The target was a YtkA-like domain-containing protein from Hyphomicrobiales.

Target sequence: MTKSLLRLAAALGVFALGAGNARAAINDYAFELVNAQIKTGSGVIGVRLVHRQDGKPVEGAVIFATRLDMAPDDMESMTGAIEPAQSPGPGLYRFKVDLTDEGRWRISIAAKIQGETGTLQGRLIVQATP

Starting minibinder sequence: EPTYEIDEETGKGKLTLLEGNTVDFTLYKDKQIWTYNGSDLEFDLIAAKISGDYLYLALKMENGDIYVLKFKKKQ

Backbone model:
């Protein structure tokens, strides 16, 4: 009857390994910008999902949250419109954006990847030019 | 716009996500499961609340970040 209590003490190490294992798997993936500069105003930003080790495209991302803001220029409350556009293929994602001001914008993307535990969170910096 | 439908008797329903994709979802006390293309995607759930026409889900990420997702009731 003491199985769970004794296993809990031993499981502290296992729990840490398990948590590390889940995070390590999601860390094999990355979002990358296709285009890092666009003109101020309405535009399209491309983002690539890849395996870090070989750079190959990865299918099966389910993006559930996005945010566009000017945090890189210390204006985090300045947000822009961001919505998905039609993807041209596996591992490629496009977003329609409205960059209202010149400067540095951050695109934050959260996704689940089919077959993986954990959440992939990317934060990418795009320049809005005159 | 993200939307939801829910069968209040079963706690099961559908979400339409940002990309227009739909998932089947099931609410449990402390987690949420989305089923997409035969795969289950699991979230730690802090809270779920319906207020007015909106479903709010507070999800906890592995690094401790909290995401509050907002879905409008599908008309």
């Amino acid at each position: 009857m003491t199985k769970s209590l004794l296993r809990l003490a031993a499981a502290l190490g296992v729990f840490a390994l398990g948590a590390g294992n889940a995070r390590a798997a999601i860390n094999d993936y990355a979002f990358e910008l296709v285009n890092a500069q666009i003109k101020t105003g309405s535009g399209v930003i491309g983002v690539r999902l890849v395996h870090r080790q070989d750079g190959k495209p990865v299918e099966g991302a389910v993006i559930f949250a996005t945010r566009l803001d000017m945090a890189p220029d210390d204006m985090e409350s300045m947000t822009g419109a961001i919505e998905p556009a039609q993807s041209p293929g596996p591992g490629l994602y496009r977003f329609k954006v409205d960059l209202t001001d010149e400067g540095r914008w951050r695109i934050s993307i959260a996704a689940k990847i089919q077959g993986e535990t954990g959440t992939l969170q990317g934060r990418l910096i795009v320049q809005a030019t005159p | 716009e993200p939307t939801y439908e829910i069968d209040e008797e079963t706690g099961k329903g559908k979400l339409t996500l940002l990309e227009g994709n739909t998932v089947d979802f099931t609410l449990y006390k402390d987690k949420q499961i989305w089923t997409y293309n035969g795969s289950d995607l699991e979230f730690d759930l802090i809270a779920a609340k319906i207020s007015g026409d909106y479903l709010y889900l507070a999800l906890k990420m592995e690094n401790g970040d909290i995401y509050v997702l907002k879905f409008k009731k599908k008309q």

All structures and binding effects here were model predictions, so experiments might show something different.

Tyr36Leu+Leu41Ile+Phe43Leu appeared to impair predicted binding severely. In the starting design, binder Tyr36 lay against target Val62 and Gln114, Leu41 against target Val62 and Lys112, and Phe43 against target Phe64 and Lys112. The variant could not be placed on the target with confidence. Losing two aromatic rings probably removed much of the packing surface, although no single swap could be blamed. The starting design remained the incumbent, the best design so far and the basis for the next step.

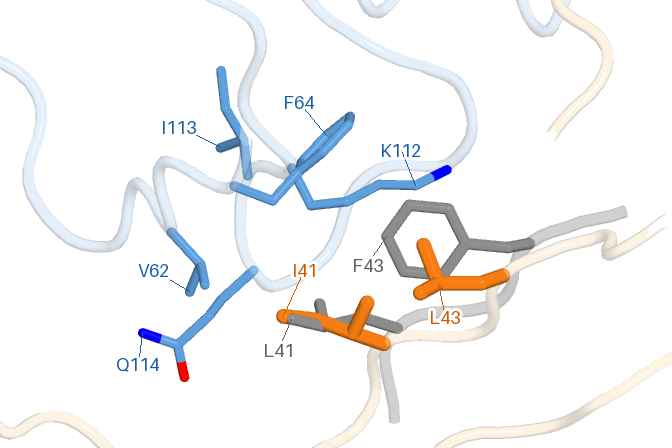
Leu41Ile and Phe43Leu are laid onto the earlier pose, with old side chains in gray, new ones in orange, and target Val62, Phe64, Lys112, Ile113 and Gln114 in blue. The close-ups each come from a single predicted structure, whose polar contacts are dashed; the discussion ignores those that don't recur across predictions.

With Trp34Tyr built in, the binder was predicted to be a far looser partner. The tryptophan, on the binder's fourth strand, had rested against target Phe64, and with tyrosine no reliable complex emerged. An aromatic ring alone was apparently insufficient, perhaps because the smaller phenol could not cover the phenylalanine as the broad indole did.

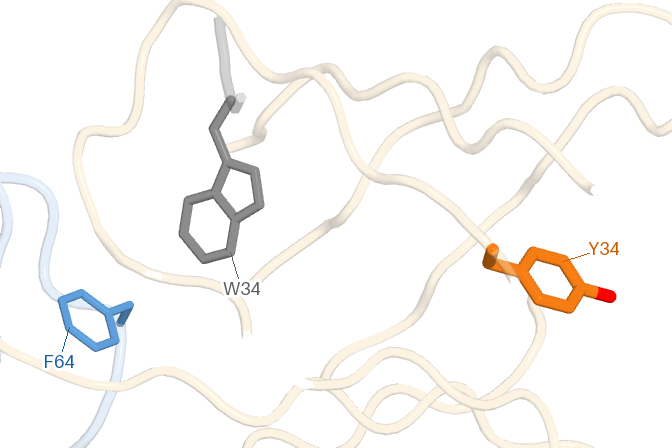
Trp34Tyr is overlaid on the earlier pose beside target Phe64.

The prediction for Phe43Ile placed it far below the incumbent. On the binder's fifth strand, Phe43 had touched both Phe64 and Lys112 of the target, whereas isoleucine reached only the lysine. The binder also shifted, and its Leu41 came away from target Val62. A short, branched side chain seemed a poor substitute for packing between two rings.

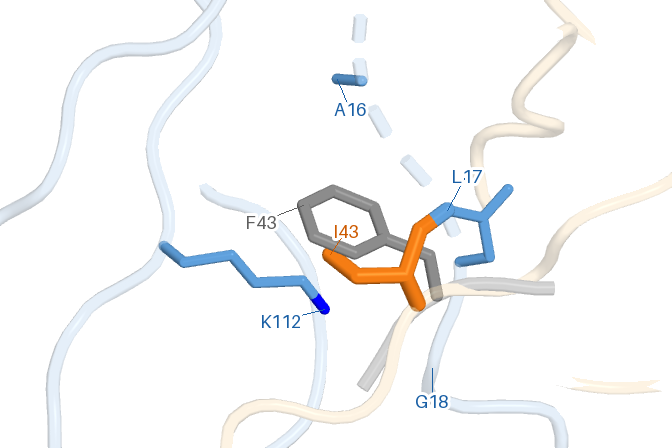
Phe43Ile is shown with the old binder laid onto the new pose, near target Ala16, Leu17, Gly18 and Lys112.

Asn37Leu appeared to weaken modelled binding greatly. Asn37, in a binder loop, had only grazed target Gln114, yet the leucine variant had no dependable placement. So slight a contact did not explain the loss. Asparagine readily adopts turn geometries that most residues find strained, so its role may have been to shape the loop.

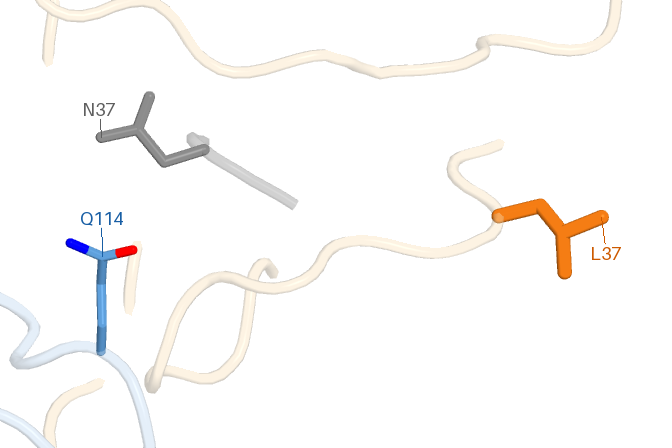
Asn37Leu is superimposed on the earlier pose next to target Gln114.

A binder carrying Glu62Asp was expected to be an essentially unchanged partner. From a binder loop, Glu62 had leaned on target Gly118 and hydrogen-bonded to the backbone of target Thr119. Aspartate, one methylene shorter, scarcely reached either, which suggested that these contacts contributed little. The swap was not kept.

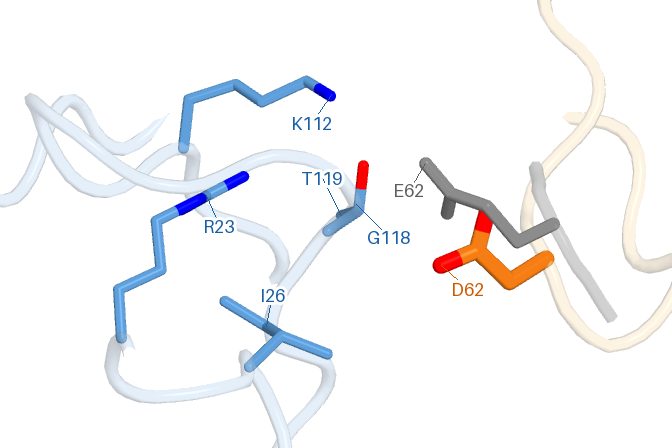
Glu62Asp is shown with target Arg23, Ile26, Lys112, Gly118 and Thr119.

Modelling put Leu41Phe above the incumbent. Leucine on the binder's fifth strand had contacted target Val62 and Lys112, and phenylalanine kept both while extending to target Ile113 and Gln114. The larger, flat side chain probably covered this patch more fully, since even lysine and glutamine offer nonpolar stems to pack against. The Leu41Phe design became the incumbent.

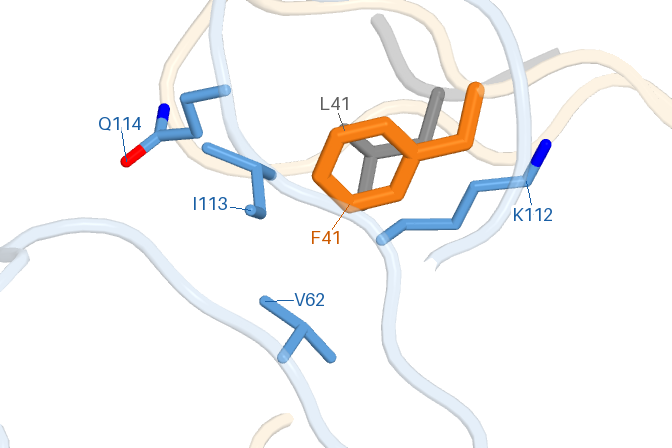
Leu41Phe is shown among target Val62, Lys112, Ile113 and Gln114.

Asn37Ser, made on this new incumbent, appeared to impair predicted binding badly. The binder's asparagine had made only a glancing contact with target Gln114, and the serine variant gave no trustworthy complex. A small polar residue had now fared as poorly as a hydrophobic one, pointing to something particular to asparagine, possibly its influence on loop shape.

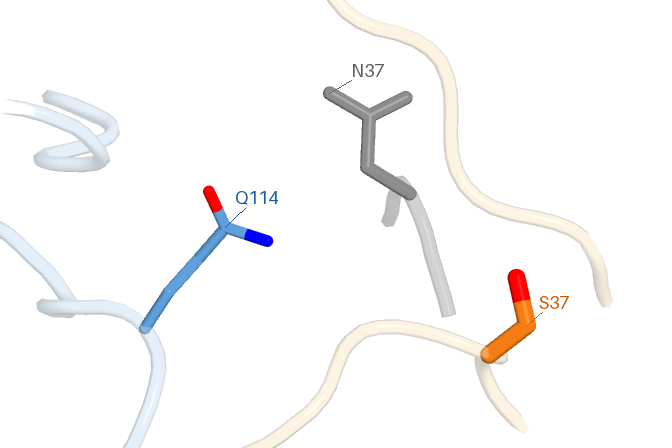
Asn37Ser is laid onto the earlier pose beside target Gln114.

With Phe41Trp, the target was predicted to find the binder about as good a partner as before. Tryptophan retained the packing against target Val62, Lys112, Ile113 and Gln114 and added a hydrogen bond to the backbone of target Glu116, while binder Asp65 gained one to target Gln121. However, binder Ser39 lost its hydrogen bond to target Gln114, and binder Glu42 its backbone bond to target Lys112. Gains and losses may have cancelled, and Phe41 stayed.

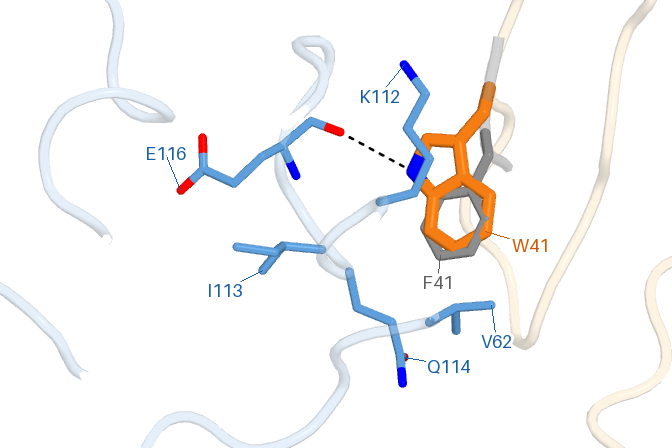
Phe41Trp is shown with target Val62, Lys112, Ile113, Gln114 and Glu116.

The computed ranking left Asn21Trp far beneath the incumbent. Asn21, on the binder's third strand, had just brushed target Val62, and with tryptophan the binding arrangement became uncertain. There may have been too little room for an indole, though the contacts could not establish that.

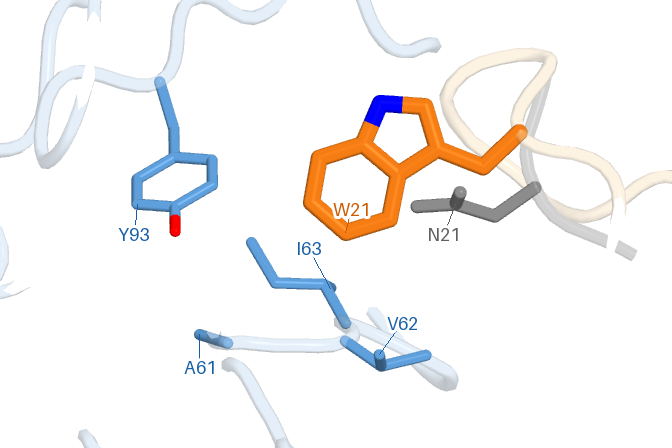
Asn21Trp is shown near target Ala61, Val62, Ile63 and Tyr93.

Met61His appeared to do heavy damage to predicted binding. From the binder's seventh strand, methionine had nestled against target Phe64, Thr119 and Gln121, while the histidine variant found no convincing fit. A flexible, nonpolar chain plausibly suited the surroundings of target Phe64 better than a rigid, polar ring that is costly to bury.

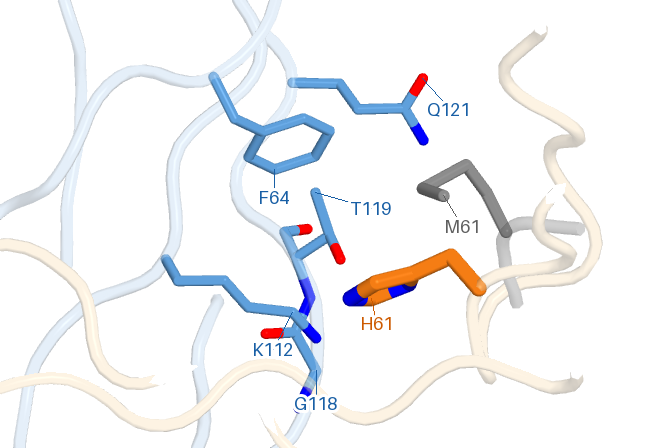
Met61His is overlaid on the earlier pose with target Phe64, Lys112, Gly118, Thr119 and Gln121.

Engineering in Phe43Met gave a much looser partner in the prediction. Methionine still touched target Phe64 and Lys112, just as phenylalanine had, so the contacts alone did not account for the drop. Taken with the isoleucine result, this step suggested that binder position 43 needed the shape and rigidity of an aromatic ring as well as its hydrophobicity.

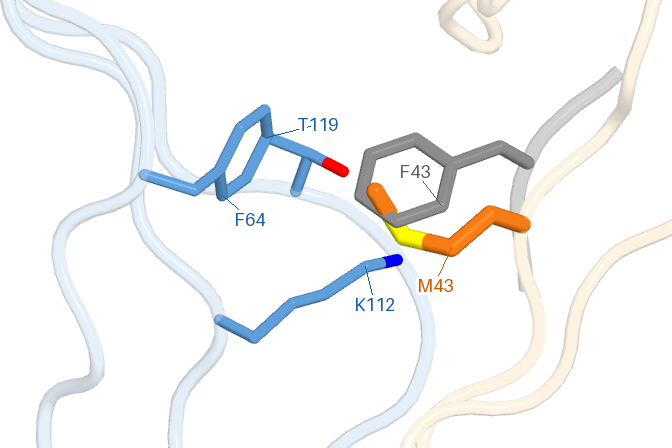
Phe43Met is shown beside target Phe64, Lys112 and Thr119.

Modelling placed Tyr67Ala below the incumbent. The tyrosine, on the binder's eighth strand, had covered target Ala65, Ala110 and Gln121 and hydrogen-bonded to that glutamine. Alanine made only faint contact with target Phe64 and Ala65. The binder moved, gaining a backbone hydrogen bond between its Asn37 and target Gln114 and a hydrogen bond between its Asp65 and target Gln121. These apparently did not make up for the ring that had filled the space over the small target alanines.

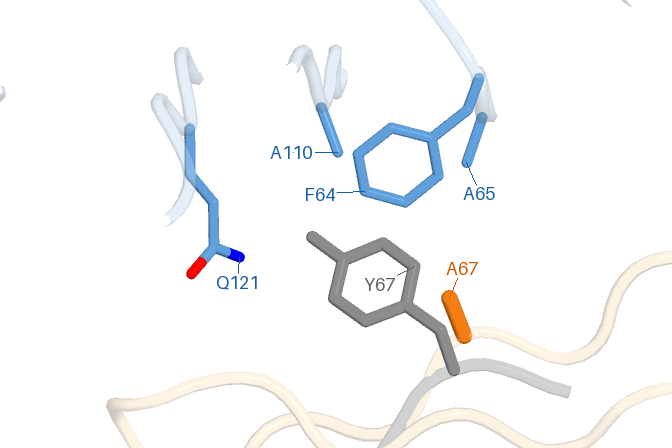
Tyr67Ala is shown with target Phe64, Ala65, Ala110 and Gln121.

Asn21Met+Tyr36Thr+Glu62Met appeared to reduce computed binding sharply. The binder sat differently on the target. Its residue 21, formerly at the fringe of target Val62, now lay against target Ala65, Thr66, Ser108, Ile109 and Ala110. Binder Thr36 made no lasting contact where tyrosine had met target Val62 and Gln114. Binder residue 62 left target Gly118 and Thr119 to touch target Gly60 and form a backbone hydrogen bond with target Gln114. The new contacts seemed a poor exchange for the original arrangement, but the share of each swap was unknown.

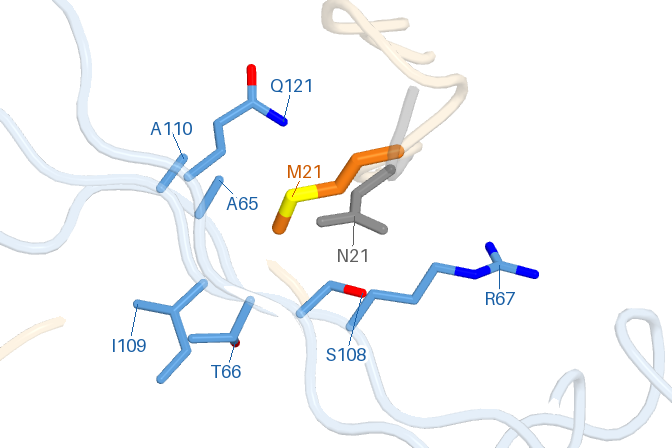
Asn21Met is shown with the old binder laid onto the new pose, near target Ala65, Thr66, Ser108, Ile109 and Ala110.

With Tyr36Ser alone, the binder was expected to be a far weaker partner. Tyrosine on its fourth strand had spanned target Val62 and Gln114, and the serine variant could not be positioned reliably. Serine kept a hydroxyl but lacked the ring and its reach, which were probably what mattered. Losing this tyrosine could also have contributed to both earlier triple swaps faring badly.

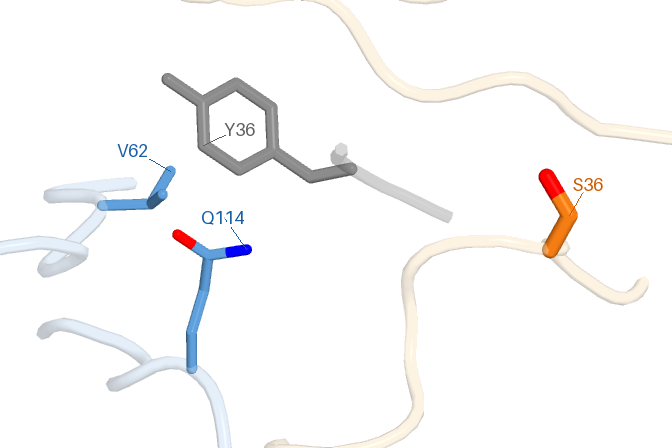
Tyr36Ser is superimposed on the earlier pose beside target Val62 and Gln114.

The prediction for Glu19Phe put it above the incumbent. Glutamate in this binder loop had lain against target Ile63, Pro84 and Tyr93, a largely nonpolar patch with little to offer a charge. Phenylalanine kept those neighbours and also reached target Phe95, probably a better chemical match. Elsewhere, binder Leu17 and Asn21 settled against target Val62 and binder Asn37 gained a backbone hydrogen bond to target Gln114, while binder Asn63 lost its hydrogen bond to target Gln121. The swap joined Leu41Phe in the incumbent.

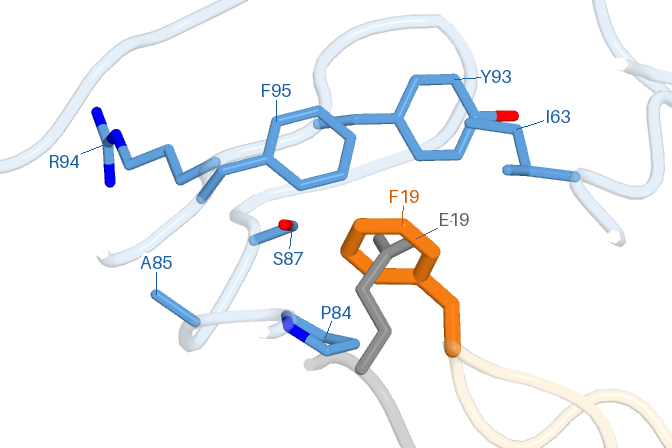
Glu19Phe is shown with target Ile63, Pro84, Ala85, Ser87, Tyr93, Arg94 and Phe95.

Asp65Leu appeared to have little effect on predicted binding. Aspartate on the binder's eighth strand had formed a salt bridge with target Arg123, whereas leucine only skimmed target Gln121 and Arg123. The bridge seemed dispensable, as ion pairs often are when water competes for both charges. The incumbent kept Asp65.

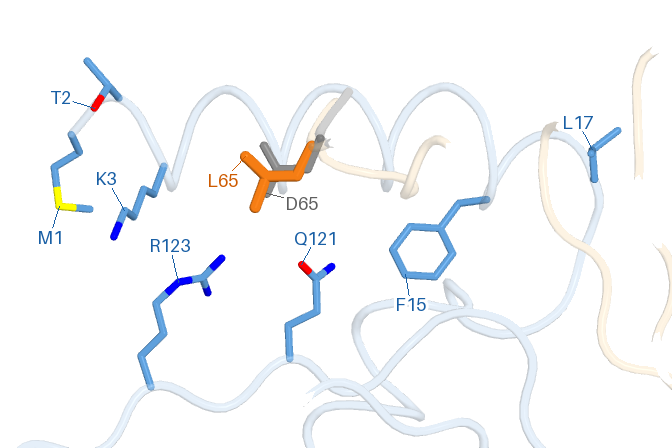
Asp65Leu is shown with target residues including Phe15, Leu17, Gln121 and Arg123.

With Thr22Ile+Leu27Ile+Gln32Ile built in, the binder was predicted to be a tighter partner. Positions 22 and 27 lay on its third strand and position 32 on its fourth, and none made persistent contact with the target before or after, so the interface offered no explanation. Isoleucine favors strands and may have steadied the binder's fold. No swap could be credited individually, and all three were carried forward.

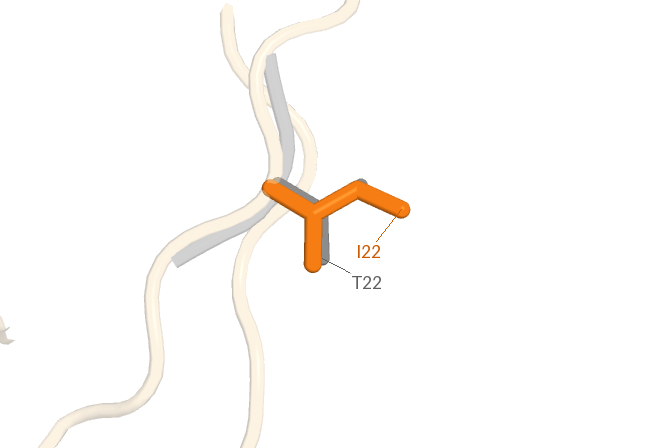
Thr22Ile is shown with no target residue close enough to be drawn.

The best design overall carried Glu19Phe+Thr22Ile+Leu27Ile+Gln32Ile+Leu41Phe. It ranked far above the starting design in predicted binding, and its interface was modelled with confidence.

Final sequence: EPTYEIDEETGKGKLTLLFGNIVDFTIYKDKIIWTYNGSDFEFDLIAAKISGDYLYLALKMENGDIYVLKFKKKQ

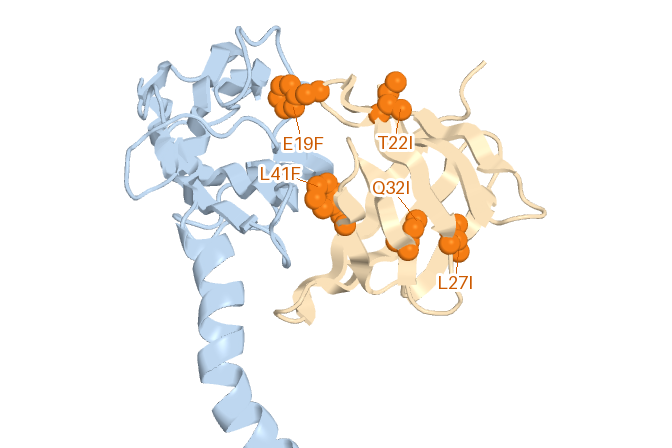
The whole final complex is shown with the target in pale blue, the binder in pale orange and the side chains that differ from the start as orange spheres.

The predictions favored a binder that laid aromatic side chains across target Val62, Phe64 and the stretch from Lys112 to Gln114. Around target Phe64, they preferred binder Trp34, Phe43 and Met61 to every replacement tried. Beside target Val62 and Gln114, they favored binder Tyr36 and a large ring at position 41, where phenylalanine beat leucine and tryptophan added nothing further. Binder Phe19 suited the nonpolar patch of target Ile63, Pro84, Tyr93 and Phe95, while binder Tyr67 suited target Ala65, Ala110 and Gln121. Isoleucines at binder positions 22, 27 and 32 were favored as a set.

The polar contacts of binder Glu62 and Asp65 seemed to matter little, but Asn37 was worth keeping despite its modest contact. The binder changes to avoid, by these predictions, were shrinking Trp34, removing the rings at positions 36, 43 or 67, putting histidine at 61 or tryptophan at 21, and replacing Asn37 with leucine or serine.